# Mutating an antibody Fv against an HTH cro/C1-type protein

The target is an HTH cro/C1-type domain-containing protein from Rhizobiaceae.

Target sequence: MTYMVYIDQYGQLEIMGQGARETILTPALCRAARGLLDWTQTDLAEKAAVSRSTIRDYEGRHHDIHRATEAQLRLAFEEGGVKFVEIEGTGTGLCLPTA

Starting Fv, numbered sequentially along each chain: VH: QVQLQQSGAELVKPGASVKLSCKASGYSLKDNIIYWVKQRPGQGLEWIGEIYFRFGVANFNEKFKSKATLTVDKSSSTAYMQLSSLTSEDSAVYYCTRRPIRGYWGQGTLVTVSA VL: DIQMTQSPASLSVSVGETVTITCRASENVSFYLAWYQQKQGKSPQLLVYAAEVLADGVPSRFSGSGSGTQYSLKINSLQSEDFGSYYCQHYYGSSSTFGGGTKLEIK

Modelled complex:
């Protein structure tokens, strides 16, 4: 895990971990979202403009991903219709719209 | 970057409606969210709303909720925006674009509302 | 609605200089931030999305950065073809707002 330190607007030292409170995606959620959309790793790579090897290594828990890469994956999933929902007391769920 | 193809310029009278189209050539919009954007002469960009092409579900800027209607036609891979009850304030170039990923923009459609 | 405040409104600079344009959001936009270039009479062209990802074909002298409510576009070694208008855009959640724009003129 990589941590970043920064000075906030009040001059305080803050610690910001990789994938801090804004990061929702995990390897398991990435696999689940692909499954929900019936996407291969190659499909996700094309749609997100991320290398297939990056996705493979991320889902296999060999490497963390940068926040920008996580955003690219989430953008692709969101375009496909996946919604990431926080369920209080439980965690993050996934759904598709039924139109 | 990918160029979306938009319908031609419109000259219309106040109170009328107009329907603009947006289509990708050689590319499917199936898994895209399409944005519509307004730009009046000499002014900045204004987001009108979005539509999930796959589901036909739309969300709007509050300012445009009663002005714009967004639809899709999956068989022709075409997105549409209808503008109703036109006034001179609606005279602008209207763009379609993909939600920001990889850069897909239309060439713009000029709408002129004139008595 | 999340408001986007873009600055400066205009710049006059020489070829070879470095330019930074900033956008401030009224709320956290969580890296859902894009930058565009628009030449007079043309459609906008995407430069950066997801705050820091260069769009296809964009020269590496362009870079995006920022987090939370503050984001920047940097242009290193400005070229004559870089003049025009620049816009930021948030697209967090199911809404979007553009910044007011920055007109970049070559001195």
């Amino acid at each position: 895990m990589t941590y970043m330190v920064y000075i906030d607007q009040y001059g305080q030292l803050e610690i910001m971990g990789q994938g801090a409170r804004e990061t929702i995606l995990t390897p398991a959620l990435c696999r689940a979202a692909r499954g929900l959309l019936d996407w291969t790793q190659t499909d996700l790579a094309e749609k997100a403009a991320v290398s297939r090897s990056t996705i493979r290594d991320y889902e296999g828990r060999h490497h963390d991903i940068h926040r920008a890469t996580e955003a690219q994956l989430r953008l692709a999933f969101e375009e496909g219709g996946v919604k990431f929902v926080e369920i209080e007391g439980t965690g993050t769920g996934l759904c598709l719209p039924t139109a | 970057q990918v160029q979306l193809q938009q319908s031609g310029a419109e000259l219309v009278k106040p109170g009328a409606s107009v329907k603009l189209s947006c289509k990708a050539s050689g590319y499917s919009l199936k898994d895209n969210i399409i944005y519509w954007v307004k730009q009046r002469p000499g002014q900045g960009l204004e987001w009108i709303g979005e539509i999930y092409f796959r589901f036909g579900v739309a969300n709007f800027n509050e300012k445009f909720k009663s002005k714009a209607t967004l639809t899709v036609d999956k068989s022709s891979s075409t997105a549409y925006m209808q503008l109703s009850s036109l006034t001179s304030e609606d005279s602008a170039v209207y763009y379609c674009t993909r939600r920001p990923i990889r850069g897909y923009w239309g060439q713009g459609t000029l709408v002129t509302v004139s008595a | 609605d999340i408001q986007m405040t873009q600055s400066p409104a205009s710049l006059s600079v020489s070829v070879g200089e470095t330019v930074t344009i900033t956008c401030r959001a009224s709320e956290n936009v969580s890296f859902y931030l894009a930058w565009y270039q628009q030449k007079q009479g043309k459609s906008p062209q995407l430069l950066v999305y997801a705050a820091e990802v260069l769009a296809d074909g964009v020269p590496s002298r362009f870079s995006g950065s920022g987090s939370g409510t503050q984001y920047s576009l940097k242009i290193n070694s400005l070229q004559s073809e870089d003049f025009g208008s620049y816009y930021c855009q948030h697209y967090y959640g199911s809404s979007s707002t553009f910044g007011g724009g920055t007109k970049l003129e070559i001195k």

All structures and binding effects here are computed, and none has been tested experimentally.

## Heavy-chain I33→V

Q: What does I33→V in CDR-H1 do?

A: Computed binding barely changes, so the starting design remains the parent. Valine keeps isoleucine's packing and backbone hydrogen bond with target E79. The pose shifts, and polar contacts with target E78 and E22 disappear at little apparent cost.

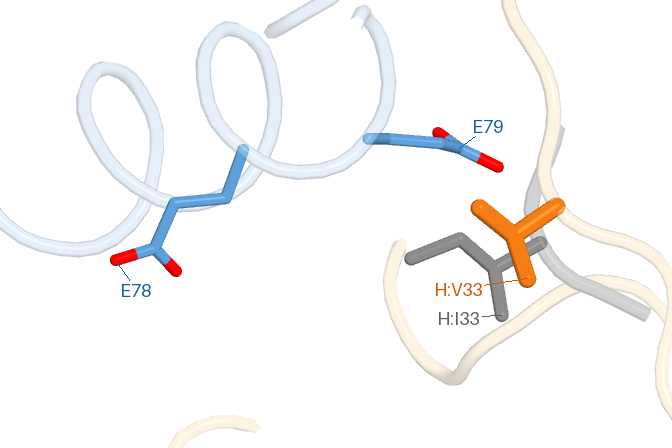
Heavy-chain I33→V near target E78 and E79, with the old side chain gray, the new one orange and target residues blue. In every panel, a dashed line is a polar contact in that particular model; only those that persist from model to model count as bonds in the text.

## Heavy-chain D31→M/R98→K

Q: How does the design fare with D31→M/R98→K?

A: Computed binding goes down sharply, and the pair is dropped. In the parent, heavy-chain D31 and R98 form salt bridges with target K47 and E79, respectively. The variant cannot be placed reliably. Methionine lacks the charge and lysine has less reach than arginine, so either mutation could be responsible.

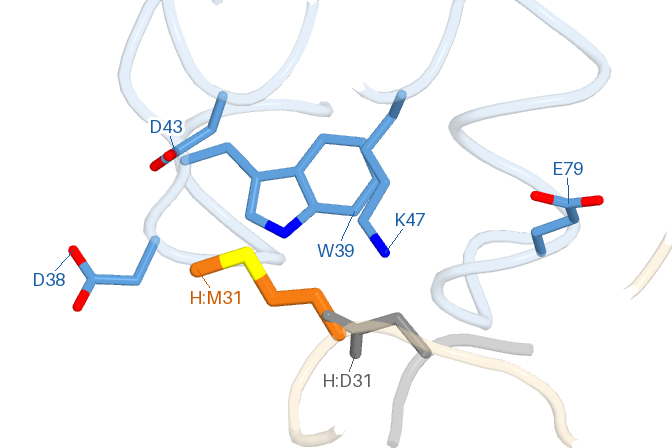
Heavy-chain D31→M with target D38, W39, D43, K47 and E79.

## Light-chain Y91→F

Q: What follows from Y91→F in CDR-L3?

A: Computed binding holds level, and the parent stays. Either ring rests against target L75, suggesting that the hydroxyl is dispensable. Elsewhere, the light-chain hydrogen bonds to target E22 are lost.

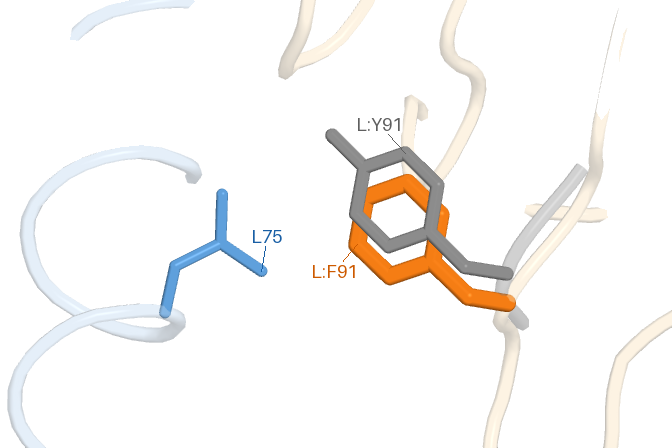
Light-chain Y91→F beside target L75.

## Light-chain G93→P

Q: Does G93→P in CDR-L3 matter?

A: It leaves computed binding about the same and is not kept. Neither residue touches the target consistently. Heavy-chain Y52 gains packing against target P97, while light-chain N28 loses its hydrogen bond to target E22.

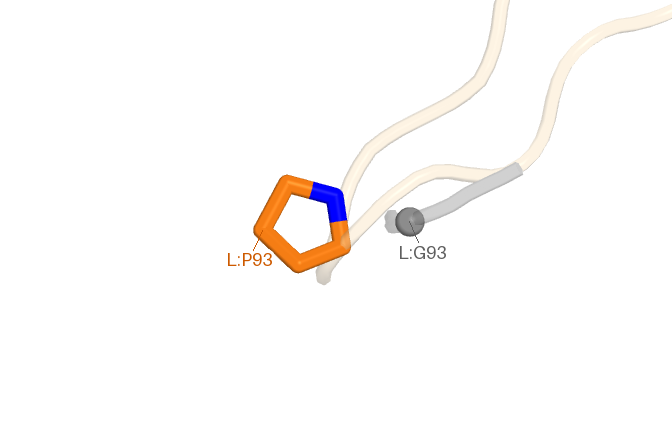
Light-chain G93→P, with no target residue near enough to draw.

## Light-chain Y32→L/Y49→F

Q: What happens with Y32→L/Y49→F?

A: There is a large fall in computed binding, so the parent stands. Both tyrosines lie against target L75, and light-chain Y32 also hydrogen-bonds to target E78. Leucine cannot supply that bond, a possible cause, but the paired mutations yield no dependable pose to inspect.

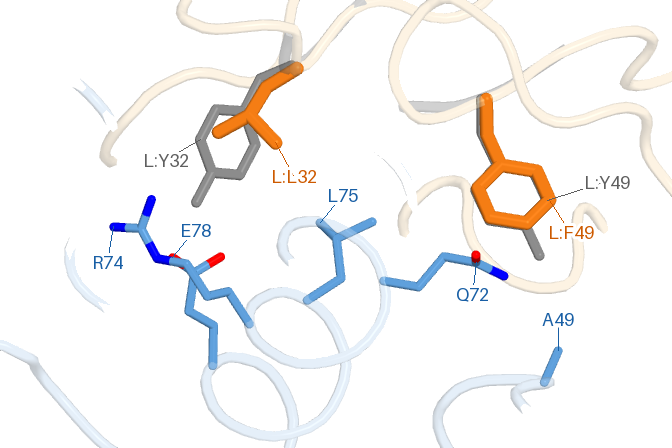
Light-chain Y32→L/Y49→F laid onto the parent's pose, with target A49, Q72, R74, L75 and E78.

## Heavy-chain N32→R/Y52→W

Q: What is the effect of N32→R/Y52→W?

A: Computed binding drops steeply, and both are discarded. In the parent, heavy-chain N32 grazes target E79 and heavy-chain Y52 sits against target G81. The larger replacements may crowd this surface, though the modeled complex is too uncertain to show it.

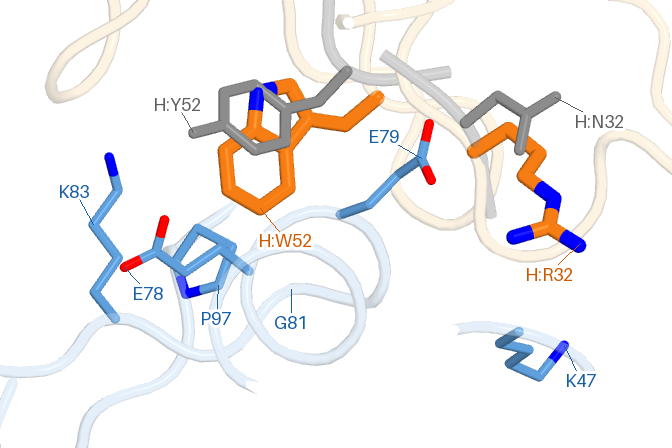
Heavy-chain N32→R/Y52→W with target K47, E78, E79, G81, K83 and P97.

## Light-chain Y32→V/Y49→S

Q: Where does Y32→V/Y49→S take the design?

A: Computed binding goes down, and the parent is retained. In a shifted pose, valine still meets target L75 but gives up the packing and hydrogen bond with target E78, while serine loses contact altogether. The bonds to target E22 also go. Reduced aromatic coverage may outweigh new packing between heavy-chain I101 and target A76.

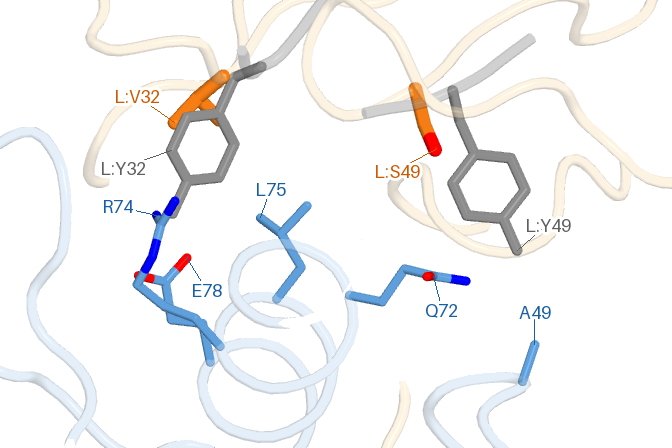
Light-chain Y32→V/Y49→S with target A49, Q72, R74, L75 and E78.

## Heavy-chain Y52→R

Q: How does Y52→R in CDR-H2 compare?

A: This mutation alone sends computed binding far down and is rejected. Tyrosine lies against target G81, whereas arginine gives no trustworthy pose. The backbone exposed at a glycine plausibly suits a flat ring better than a flexible, charged chain.

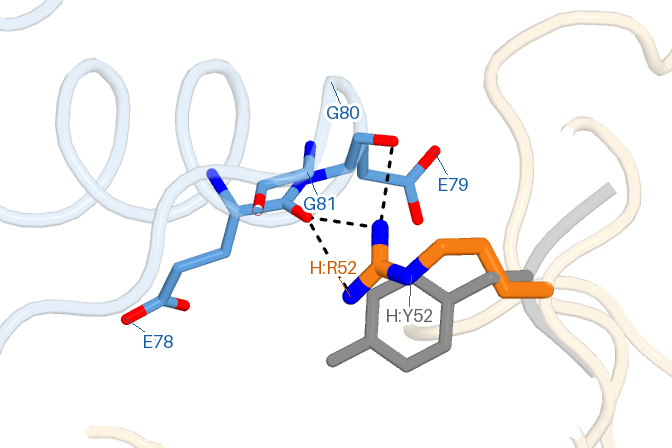
Heavy-chain Y52→R with target E78, E79, G80 and G81.

## Heavy-chain R99→Y / light-chain Y91→F

Q: What comes of combining R99→Y in CDR-H3 with Y91→F in CDR-L3?

A: Computed binding goes up, making this design the parent. Heavy-chain position 99 trades a salt bridge with target E78 for packing against target L75 and E79, and light-chain F91 stays on that leucine. Heavy-chain Y52 gains a hydrogen bond to target K83, heavy-chain I101 reaches target A76, and the bonds to target E22 vanish. Since Y91→F alone is neutral, the new tyrosine covering the helix is the likelier contributor.

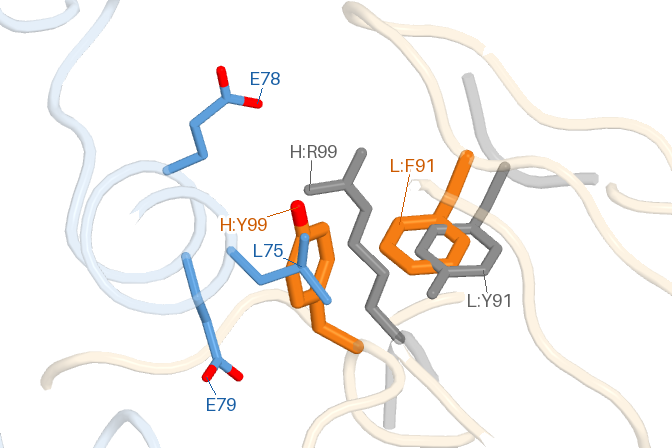
Heavy-chain R99→Y and light-chain Y91→F with target L75, E78 and E79.

## Light-chain S30→H

Q: What does S30→H in CDR-L1 change?

A: Computed binding is essentially unchanged, so serine stays. Its backbone hydrogen bond with target R74 gives way to a glancing contact, while heavy-chain Y52 picks up target P97.

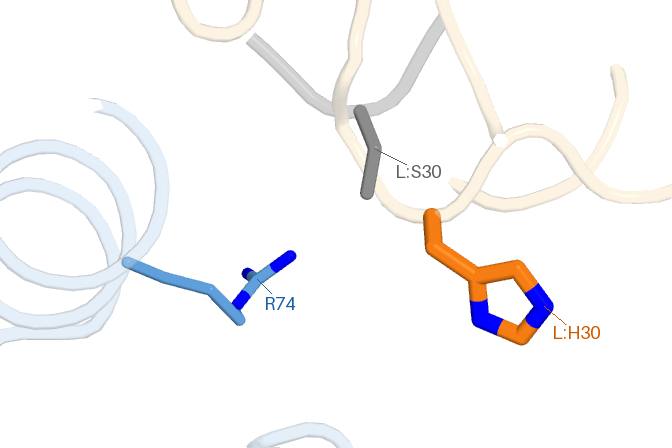
Light-chain S30→H beside target R74.

## Light-chain N28→D/V53→Y

Q: How does N28→D/V53→Y turn out?

A: The design roughly matches the parent in computed binding and is set aside. Light-chain position 28 stays out of contact. Where valine meets target Q72, tyrosine packs against target A68 and A71 and hydrogen-bonds to target R21. The pose shifts, losing packing at target R67, R74 and A76, so gains and losses may cancel.

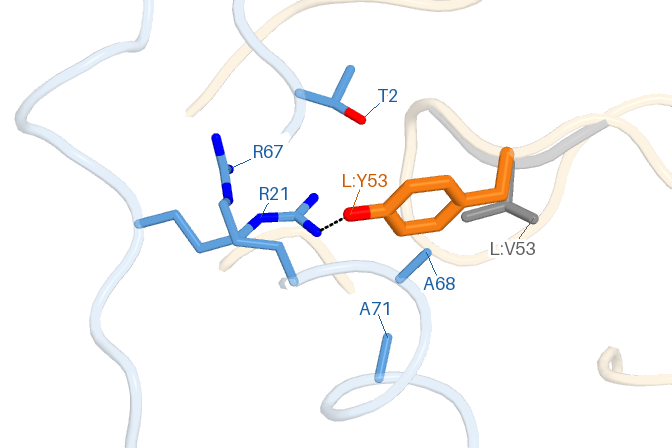
Light-chain V53→Y, with the parent laid onto the new pose, near target T2, R21, R67, A68 and A71.

## Heavy-chain N32→S/Y99→R

Q: What results from N32→S/Y99→R?

A: Computed binding falls, and neither is adopted. Serine, like asparagine, packs against target E79. Arginine restores the salt bridge to target E78 but surrenders tyrosine's contact with target L75 and E79, suggesting that packing is worth more here than the charge pair.

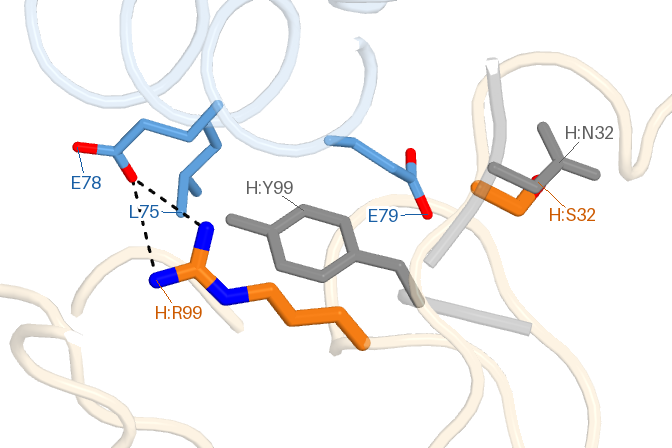
Heavy-chain N32→S/Y99→R with target L75, E78 and E79.

## Light-chain F91→I

Q: How does the design respond to F91→I?

A: Computed binding stays about level, and phenylalanine remains. Isoleucine also meets target L75, so a hydrophobic side chain seems sufficient without a ring. Light-chain A50 gains packing with target A71, while heavy-chain R98 loses its packing with target E79.

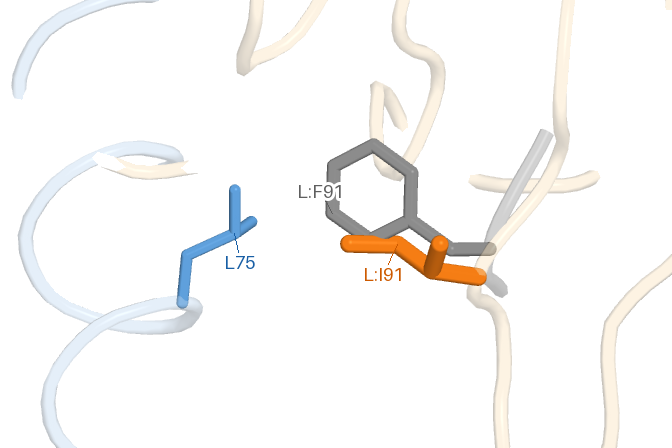
Light-chain F91→I beside target L75.

## Light-chain Y49→G

Q: What does the framework mutation Y49→G do?

A: Computed binding hardly moves, and the parent stays. Here tyrosine only brushes target A48, A49, Q72 and L75, and glycine makes no lasting contact. This hints that light-chain Y32 matters more in the earlier double mutations, although their parent differs.

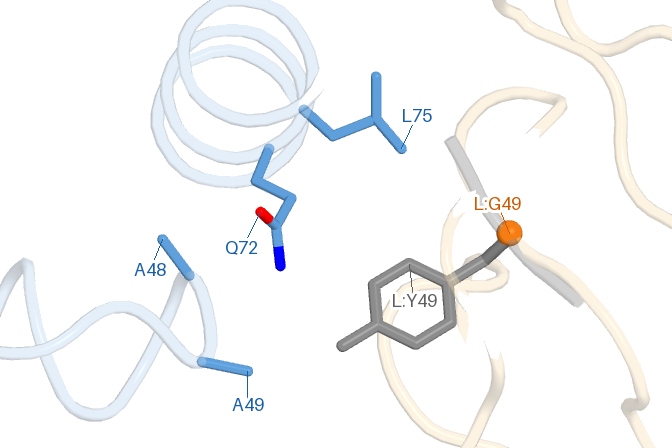
Light-chain Y49→G with target A48, A49, Q72 and L75.

## Heavy-chain N32→S

Q: What about N32→S by itself?

A: No real change in computed binding follows, so asparagine stays. Contact with target E79 becomes faint, while heavy-chain Y52 meets target P97 and light-chain G93 forms a backbone hydrogen bond with target K83. This points to Y99→R as the source of the decline with N32→S/Y99→R.

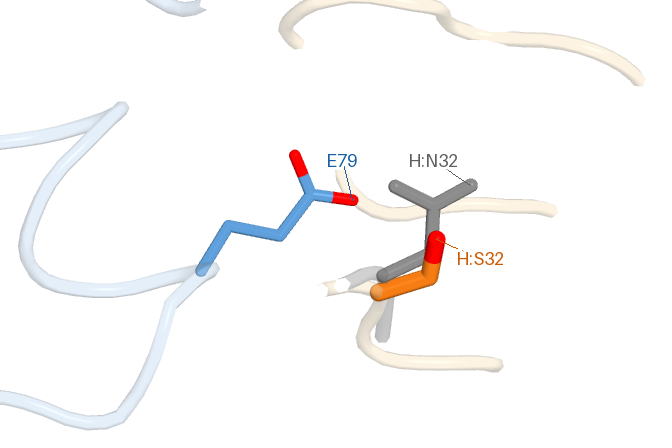
Heavy-chain N32→S beside target E79.

## Heavy-chain K30→R / light-chain Y92→I

Q: What happens when K30→R in CDR-H1 joins Y92→I in CDR-L3?

A: Computed binding rises, and both enter the parent. Neither position holds a consistent target contact before or after, so the contacts do not explain the gain, and neither mutation can be credited alone.

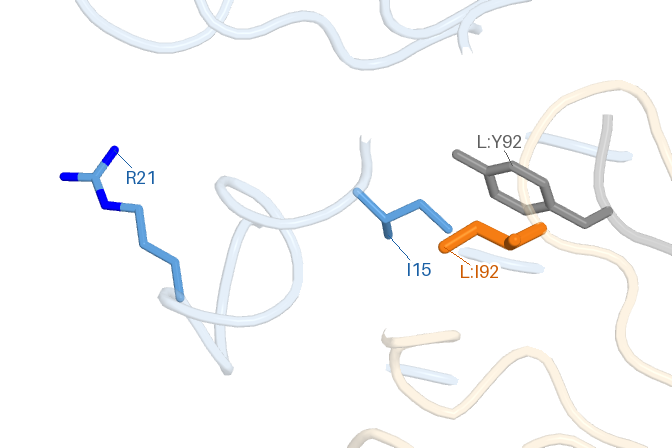
Light-chain Y92→I with target I15 and R21.

## Heavy-chain I33→K/N59→V

Q: Does I33→K/N59→V make a difference?

A: Computed binding is much the same, and the pair is left out. Lysine preserves the packing and backbone hydrogen bond with target E79, as valine does in I33→V. A bond through the backbone may explain this tolerance. Heavy-chain position 59 has no regular contact either way.

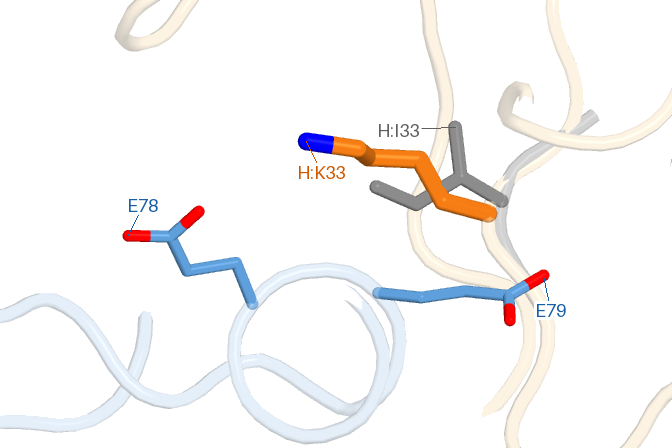
Heavy-chain I33→K with target E78 and E79.

## Light-chain G93→P

Q: What does G93→P do in the current parent?

A: Computed binding goes up, and proline is kept. It just brushes target E78, where glycine has no stable contact. Light-chain F31 moves from target R67 onto target R74 and L75, and light-chain Y49 hydrogen-bonds to target Q72. Heavy-chain Y52 loses its bond to target K83, and light-chain Y32 its packing with target R74. Proline may stiffen the loop usefully, but its neutrality in the starting design implies a dependence on the intervening mutations.

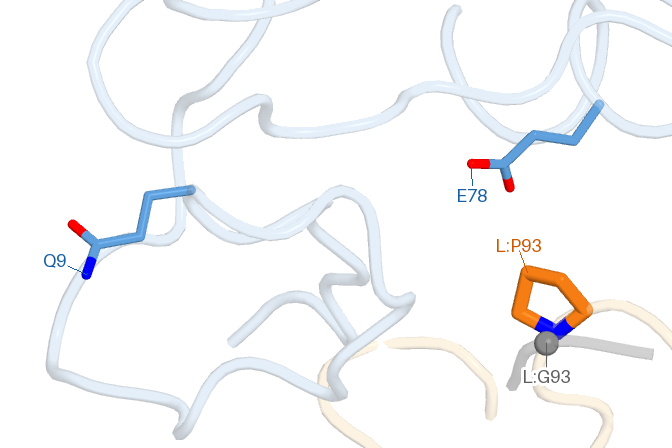
Light-chain G93→P with target Q9 and E78.

## The resulting design

The best design carries heavy-chain K30→R/R99→Y and light-chain Y91→F/Y92→I/G93→P. Its computed binding is far above that of the start, and its interface is modeled with confidence.

Final Fv: VH: QVQLQQSGAELVKPGASVKLSCKASGYSLRDNIIYWVKQRPGQGLEWIGEIYFRFGVANFNEKFKSKATLTVDKSSSTAYMQLSSLTSEDSAVYYCTRYPIRGYWGQGTLVTVSA VL: DIQMTQSPASLSVSVGETVTITCRASENVSFYLAWYQQKQGKSPQLLVYAAEVLADGVPSRFSGSGSGTQYSLKINSLQSEDFGSYYCQHFIPSSSTFGGGTKLEIK

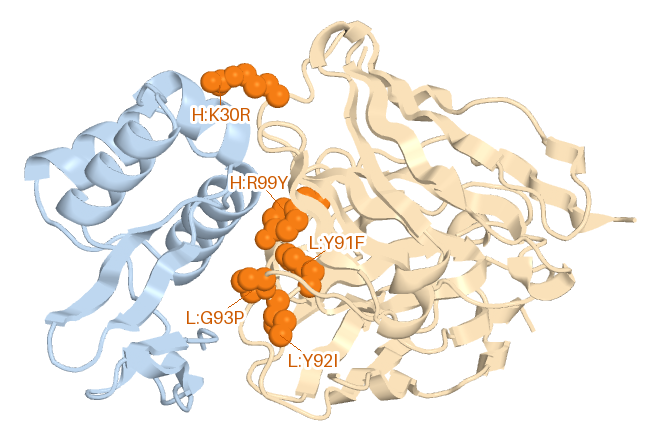
The final complex, with the target pale blue, the binder pale orange and side chains that differ from the start as orange spheres.

## What this target wants from a binder

The predictions favor covering the target helix around L75 with aromatic and hydrophobic side chains: heavy-chain Y99 and I101, and light-chain F31, Y32 and F91. Tyrosine outperforms arginine at heavy-chain 99, while light-chain 91 accepts tyrosine, phenylalanine or isoleucine.

Around that patch, they favor keeping heavy-chain D31 paired with target K47, heavy-chain R98 paired with target E79, light-chain Y32 hydrogen-bonded to target E78, and heavy-chain Y52 against target G81. Heavy-chain 33 holds target E79 through a backbone bond and tolerates varied side chains. Proline at light-chain 93 helps only in the later background, and bonds to target E22 appear expendable.

The clearest single change to avoid is arginine at heavy-chain 52. The predictions also disfavor heavy-chain D31→M/R98→K and N32→R/Y52→W, and replacing light-chain Y32 and Y49 together.